# Side-chain swaps in a minibinder against a bacterial DUF4326 domain-containing protein

Target sequence: MTDAGRLAPAQGPVGVQLRRSAGWRMPPNTVKVARPSRWGNPFVVTPLRDARTCVALFESAMQGIWSPAISAHLPEALNGYREHHAWLARLGAHPLDAVRELRGFNLACFCPVGAPCHRDVLLRLAAA

Starting binder, 64 residues: QSFSEEEKEAIKKELRRGREEYLRELEEQLRRQEGRNPRRAFQLRRGIEYVRSSFGNMIREVDQ

Computed backbone of the complex, before any changes:
């Protein structure tokens, strides 16, 4: 399939899967958005919160429109707010301002390309 | 799916407390950067604006 390091004509930034295998190298023009980088999704999977929900929470947080209804359970909603607060303190900027730093870069995370991942949220928001 | 009135108040209390703590942290960072790093200070002021506005919206959304 298309490798982000392969020279392709006129394609916008793409998602890349980080690999830990020997010989794998980060493609050029690529930023790691997996934890523990400042771009990591602070909302972690739990028995009550699947990957799609974690990505939805991340997108809502990026846009400042989080709804508690996204959380299925009060303790999860409260943990989500705490995770969000800690992340915002590390970010130290308006999320939509900060995401502009990623414009034009491929974004890499350990999640397989096509799996639910905040990488896709960041790609969309950076390109806007 | 809505929360009970008791649960809503618990969420709002947590949101208000977290907002206050986060603003305090951002304002301290801003104080350290003001006069030293104008670009960073501007980013911090924008972050403070985000917290005030977005947390206000989130608190309102708890009530629907």
């Amino acid at each position: 399939m298309t490798d982000a390091g392969r020279l392709a004509p006129a394609q916008g930034p793409v998602g890349v899967q980080l690999r830990r295998s020997a010989g794998w190298r980060m493609p050029p023009n690529t930023v790691k958005v997996a934890r523990p980088s400042r771009w990591g999704n602070p909302f972690v999977v739990t028995p009550l919160r699947d990957a799609r929900t974690c990505v939805a929470l991340f997108e809502s947080a990026m846009q400042g429109i989080w709804s508690p209804a996204i959380s299925a359970h009060l303790p999860e909603a409260l943990n989500g707010y705490r995770e969000h607060h800690a992340w915002l303190a590390r970010l130290g900027a308006h999320p939509l301002d900060a995401v502009r730093e990623l414009r034009g870069f491929n974004l890499a995370c350990f999640c397989p390309v096509g799996a639910p991942c905040h990488r896709d949220v960041l790609l969309r928001l950076a390109a806007a | 799916q809505s929360f009970s009135e008791e649960e809503k108040e618990a969420i709002k209390k947590e949101l208000r407390r977290g907002r206050e703590e986060y603003l305090r942290e951002l304002e301290e960072q801003l104080r350290r950067q003001e006069g030293r790093n104008p670009r960073r200070a501007f980013q911090l002021r924008r972050g403070i604006e985000y917290v005030r506005s977005s947390f206000g919206n989130m608190i309102r959304e708890v009530d629907q």

All structures and binding outcomes here were computed, not measured.

## 1. E to W at position 7

This variant was predicted to bind the target worse than the starting design. The swap replaced an acid in the binder's first helix with a bulky aromatic. Neither version could be placed reliably on the target, so no contacts explained the drop. The starting sequence remained the working design.

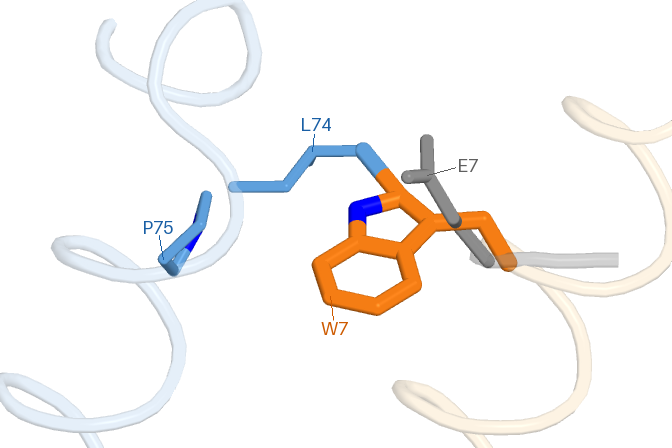
E to W at position 7 near target L74 and P75, with the old binder overlaid on the new placement (old side chain gray, new orange, target residues blue). Each close-up shows one of several predicted models, with close polar atoms joined by dashes; some don't hold up in repeat predictions, and the text doesn't count them.

## 2. R to L at position 40

With this swap, predicted affinity worsened. Leucine removed a positive charge from the binder's second helix, but the binding arrangement stayed uncertain and offered no explanation. R40 was kept.

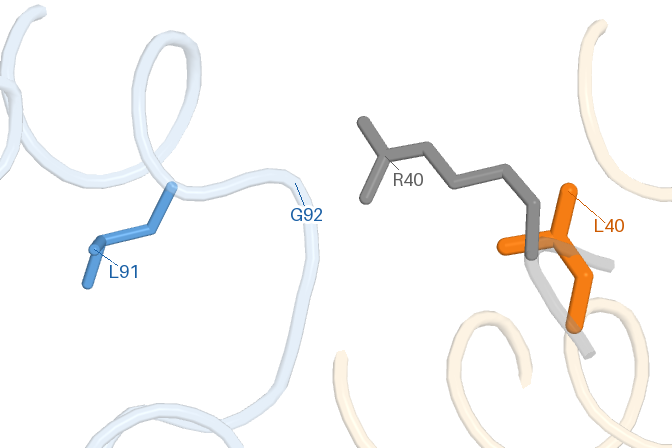
R to L at position 40, with target L91 and G92.

## 3. R to V at position 40

Modelling suggested poorer binding for valine too. It is shorter than leucine and less suited to a helix, though with the placement still unresolved, the cause was unclear. Neither hydrophobic replacement was carried forward.

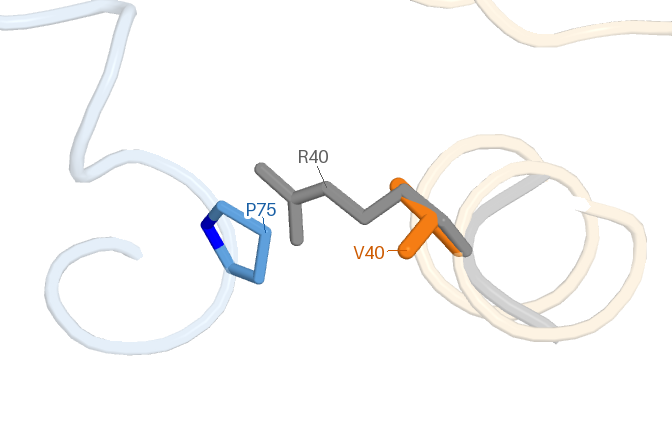
R to V at position 40 near target P75, with the old binder overlaid on the new placement.

## 4. Y to F at position 50

This swap made the binder a stronger predicted partner for the target. Removing one hydroxyl from the second helix gave a well-defined complex, with F50 nestled against target Q63, G64, L88, H94 and P95. A plausible reading is that this site suits a flat, nonpolar ring and has no room or hydrogen-bond partner for a hydroxyl at its tip. The variant became the working design.

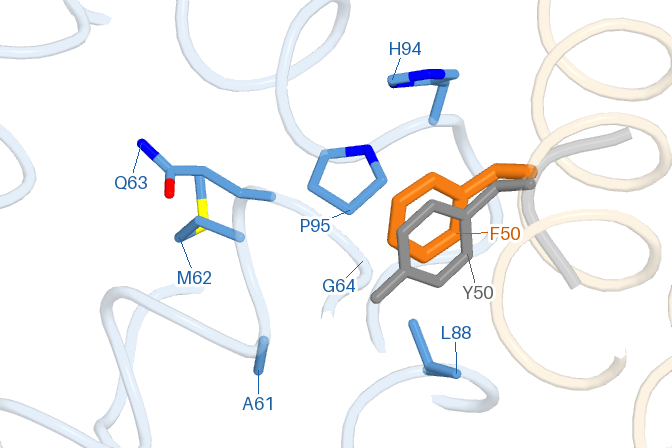
Y to F at position 50, with target residues including Q63, G64, L88, H94 and P95.

## 5. E to D at position 25

The modelled complex was about as tight as the working design's. Both acids, in the binder's first helix, only grazed target A89, so shortening the side chain probably had little to disturb. E25 stayed.

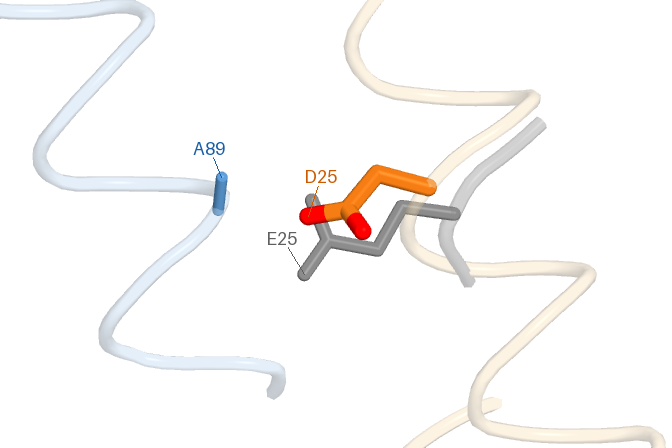
E to D at position 25, beside target A89.

## 6. F to M at position 50

The methionine variant was predicted to bind far worse. Where F50 had rested against target Q63, G64, L88, H94 and P95, the new binder had no dependable placement at all. Methionine is hydrophobic but flexible, which suggested that the site needed the ring's shape as well as its greasiness. F50 was retained.

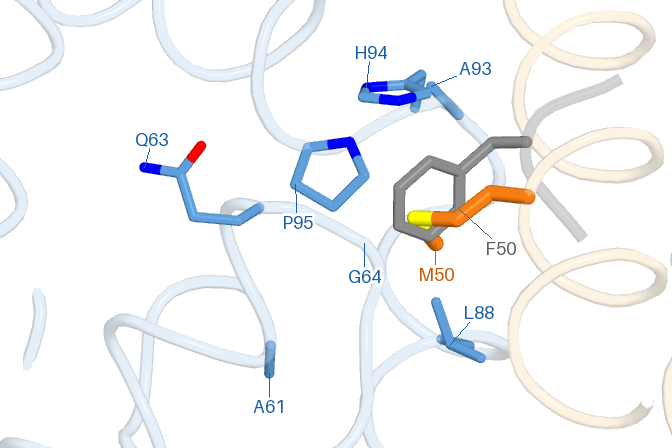
F to M at position 50, with target residues including G64, L88, H94 and P95.

## 7. S to I at position 54

Computed affinity fell sharply with this swap. S54, a turn along the helix from F50, had sat against target G64, and with isoleucine the complex became ill-defined. Glycine lets a partner helix approach closely, so a larger, branched side chain may have pushed the surfaces apart. Serine stayed.

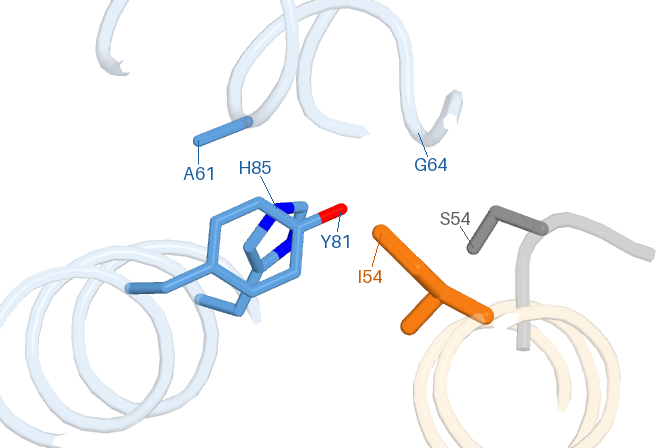
S to I at position 54, with target A61, G64, Y81 and H85.

## 8. F to L at position 3

The prediction for this variant was essentially unchanged binding. F3, in the binder's N-terminal loop, had lain against target A72, H73 and L74, while leucine merely brushed P68. The contacts did not explain why that loss cost so little. The working design kept F3.

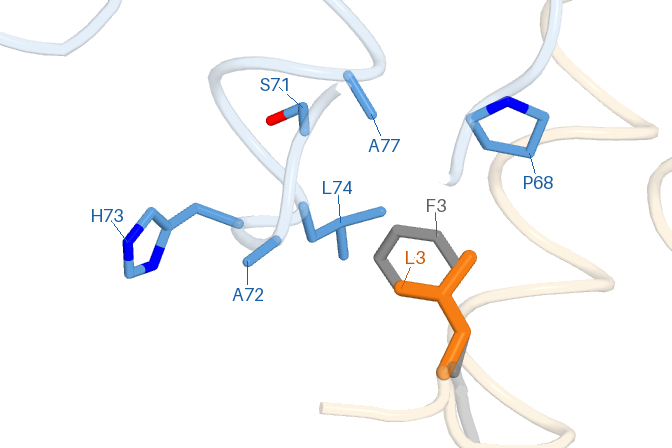
F to L at position 3, with target residues including P68, A72, H73 and L74.

## 9. G to A at position 47

Alanine made the binder more potent in the model. G47, in the second helix, had only skimmed target A93 and H94, whereas the added methyl group settled against A93. It probably filled a small gap, and alanine's greater helix propensity may also have steadied the segment carrying F50. The swap was carried forward.

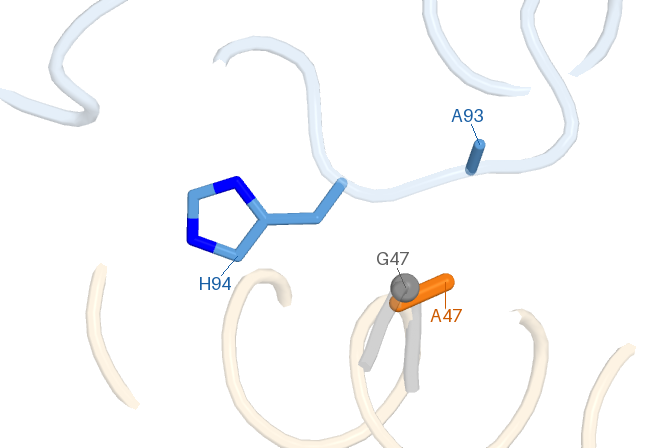
G to A at position 47, with target A93 and H94.

## 10. E to K at position 61

This complex was predicted to be looser than the working design's. E61, near the end of the second helix, had leaned on target W66, but lysine made no lasting contact with the target. That lost packing may account for the drop, since no salt bridge to the target was involved. E61 was kept.

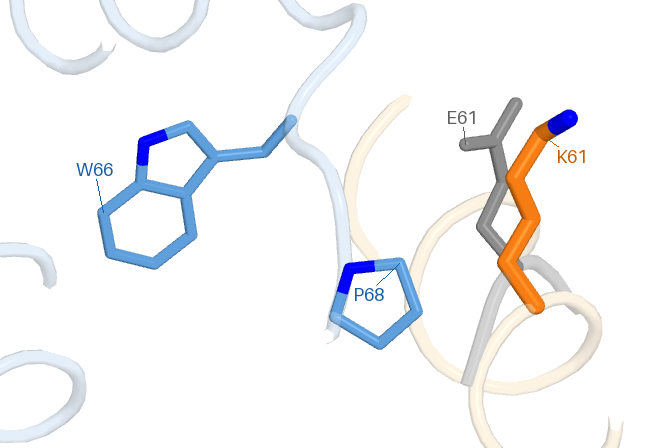
E to K at position 61, with target W66 and P68.

## 11. Y to L at position 22

The leucine variant was predicted to bind better. Y22, in the first helix, had contacted target H85, L88 and A89 and hydrogen-bonded to the backbone of L88. Leucine kept only the packing on L88 and A89, while binder R40 and L44 both came to rest against target G92.

The smaller side chain may have let the binder seat more closely, outweighing the lost hydrogen bond. This became the working design.

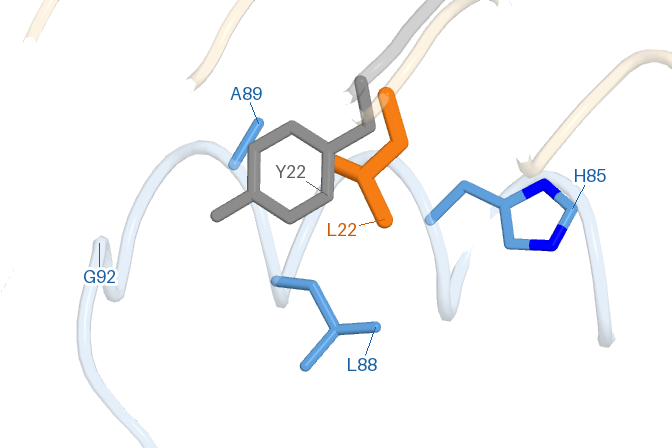
Y to L at position 22, with target H85, L88, A89 and G92.

## 12. S to N at position 2

Predicted affinity held roughly steady. Neither small polar residue made a persistent target contact from this spot in the N-terminal loop, consistent with the lack of effect. S2 remained.

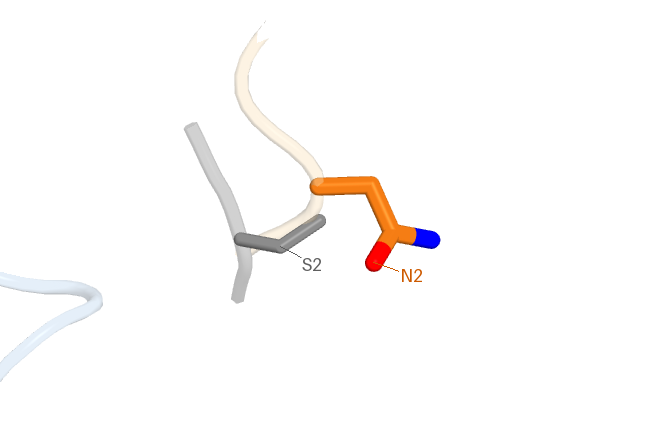
S to N at position 2, with the old binder overlaid on the new placement and no target residue near enough to draw.

## 13. I to L at position 11, S to R at position 53, and F to Y at position 55

Modelling these swaps together suggested better binding. In the first helix, I11 had touched target W66 and L74, whereas L11 met the nonpolar cluster of P68, L74 and L78. In the second helix, F55 had packed against target H85 and L88, while Y55 lay against Y81 and hydrogen-bonded to H85. Position 53 had no stable target contact either way.

The binder also shifted. Its F3 picked up contacts with target H73 and A77, and its E14 traded a salt bridge to target R82 for a backbone hydrogen bond with Y81. Binder R40 lost its packing and hydrogen bond with target G92.

A better hydrophobic fit and a partner for the new hydroxyl could both have helped, but no swap was tested alone. All three were carried forward.

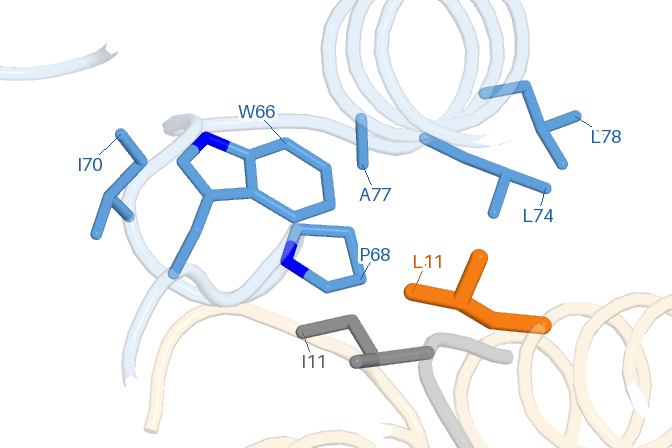
I to L at position 11, with target residues including W66, P68, L74 and L78.

## 14. F to M at position 50

In the updated working design, this swap made the binder much less potent by prediction. M50 reached the same target residues as F50: G64, L88, H94 and P95. Elsewhere, binder R40 regained a hydrogen bond to the target's G92 backbone, but binder L15, E21 and M58 lost their contacts with target P68, H85 and H84, respectively.

Having the same neighbors did not guarantee the same fit. The rigid ring may have filled the site better and helped hold the rest of the interface in register. F50 stayed.

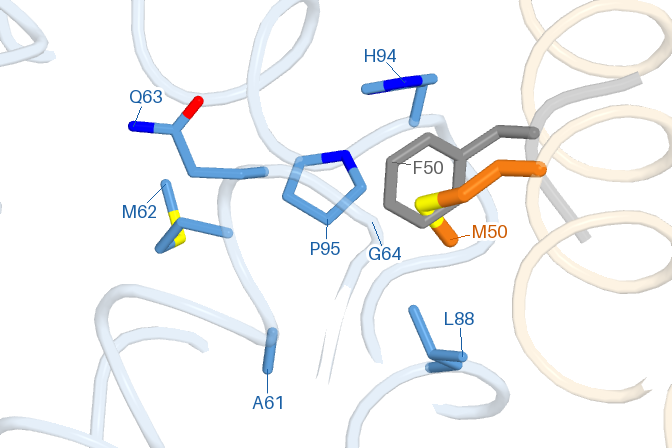
F to M at position 50, with target residues including G64, L88, H94 and P95.

## 15. E to T at position 14, L to I at position 15, and G to E at position 18

The computed complex was less tight than the working design's. All three swaps lay in the first helix. E14 had packed against target L78 and made a backbone hydrogen bond with Y81, while T14 only grazed L78. L15 had rested on target P68 and Y81, while I15 just brushed L74 and L78. E18 packed against target R82 and formed a salt bridge with it, where G18 had lightly touched Y81 and H85.

The binder moved, bringing its L11 against target P75 and letting its Q29 and R40 hydrogen-bond to the backbone of target A89 and L91. Binder F3 lost target H73 and A77, and binder E7 lost L74. The new contacts apparently failed to repay the lost packing, though no single swap could be blamed. None was kept.

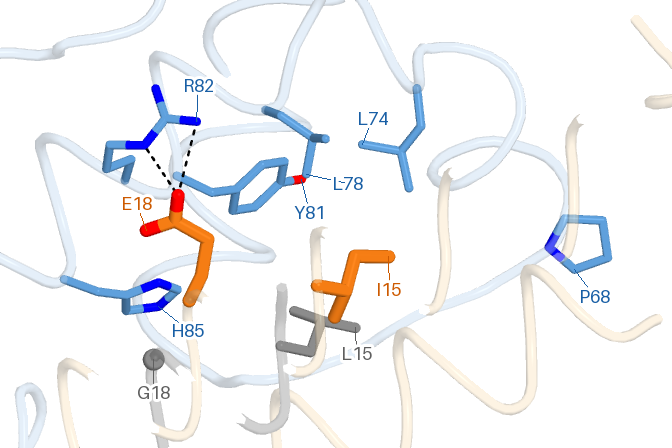
L to I at position 15 and G to E at position 18, with target residues including P68, Y81 and R82.

## 16. F to R at position 3

The arginine variant was predicted to bind much worse. F3 had packed against target H73, L74 and A77, whereas R3 hydrogen-bonded to the backbone of S71 and L74. The binder shifted, gaining a salt bridge from its E14 to target R82 and hydrogen bonds from its Q29 and R40 to the target backbone. It lost the contacts of its E7, L11 and E14 with target L74, P68 and Y81, respectively.

Since leucine had been tolerated here in an earlier background, the problem was probably a charged group displacing nonpolar packing. F3 was retained.

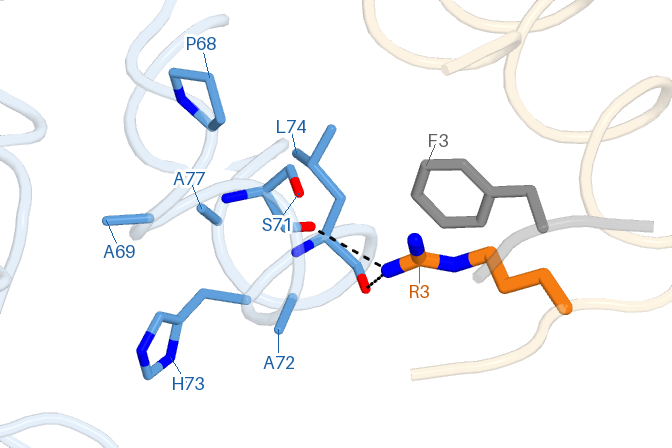
F to R at position 3, with target residues including S71, H73, L74 and A77.

## The best design and what the target favors

The best design came from variant 13 and carried L11, L22, A47, F50, R53 and Y55. It had a well-defined modelled interface and was predicted to bind far better than the start.

Final sequence: QSFSEEEKEALKKELRRGREELLRELEEQLRRQEGRNPRRAFQLRRAIEFVRRSYGNMIREVDQ

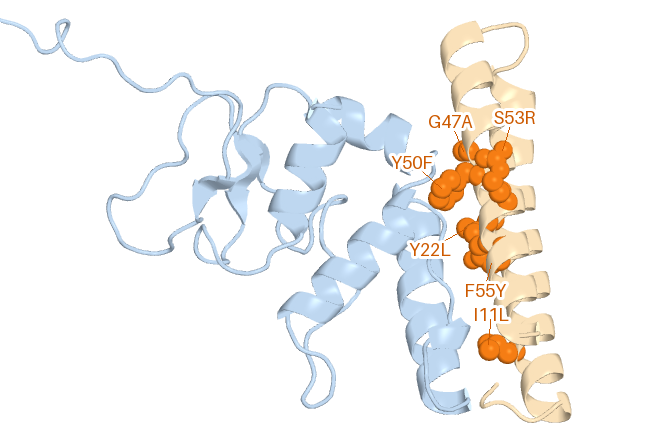
The whole final complex, with the target pale blue, the binder pale orange and side chains that differ from the start shown as orange spheres.

The predictions favored phenylalanine at binder position 50, against target G64, L88, H94 and P95, over both tyrosine and methionine. They favored small neighbors on that helix: alanine at 47 against target A93, and serine rather than isoleucine at 54. Leucine suited position 22, beside target H85, L88 and A89.

Another nonpolar patch, target P68, L74, A77 and L78, was covered by binder F3, L11 and L15, with M58 nearby on target W66, P68 and H84. Binder Y55 and E21 hydrogen-bonded to target H85, and binder R46 formed a salt bridge with target D97. The individual contributions of L11, L15, E21, R46, Y55 and M58 were not isolated.

The predictions argued against losing the ring at 50, adding bulk at 54, and placing arginine at 3 or lysine at 61. Overall, they favored close, well-shaped hydrophobic packing over extra hydrogen bonds or salt bridges gained at its expense.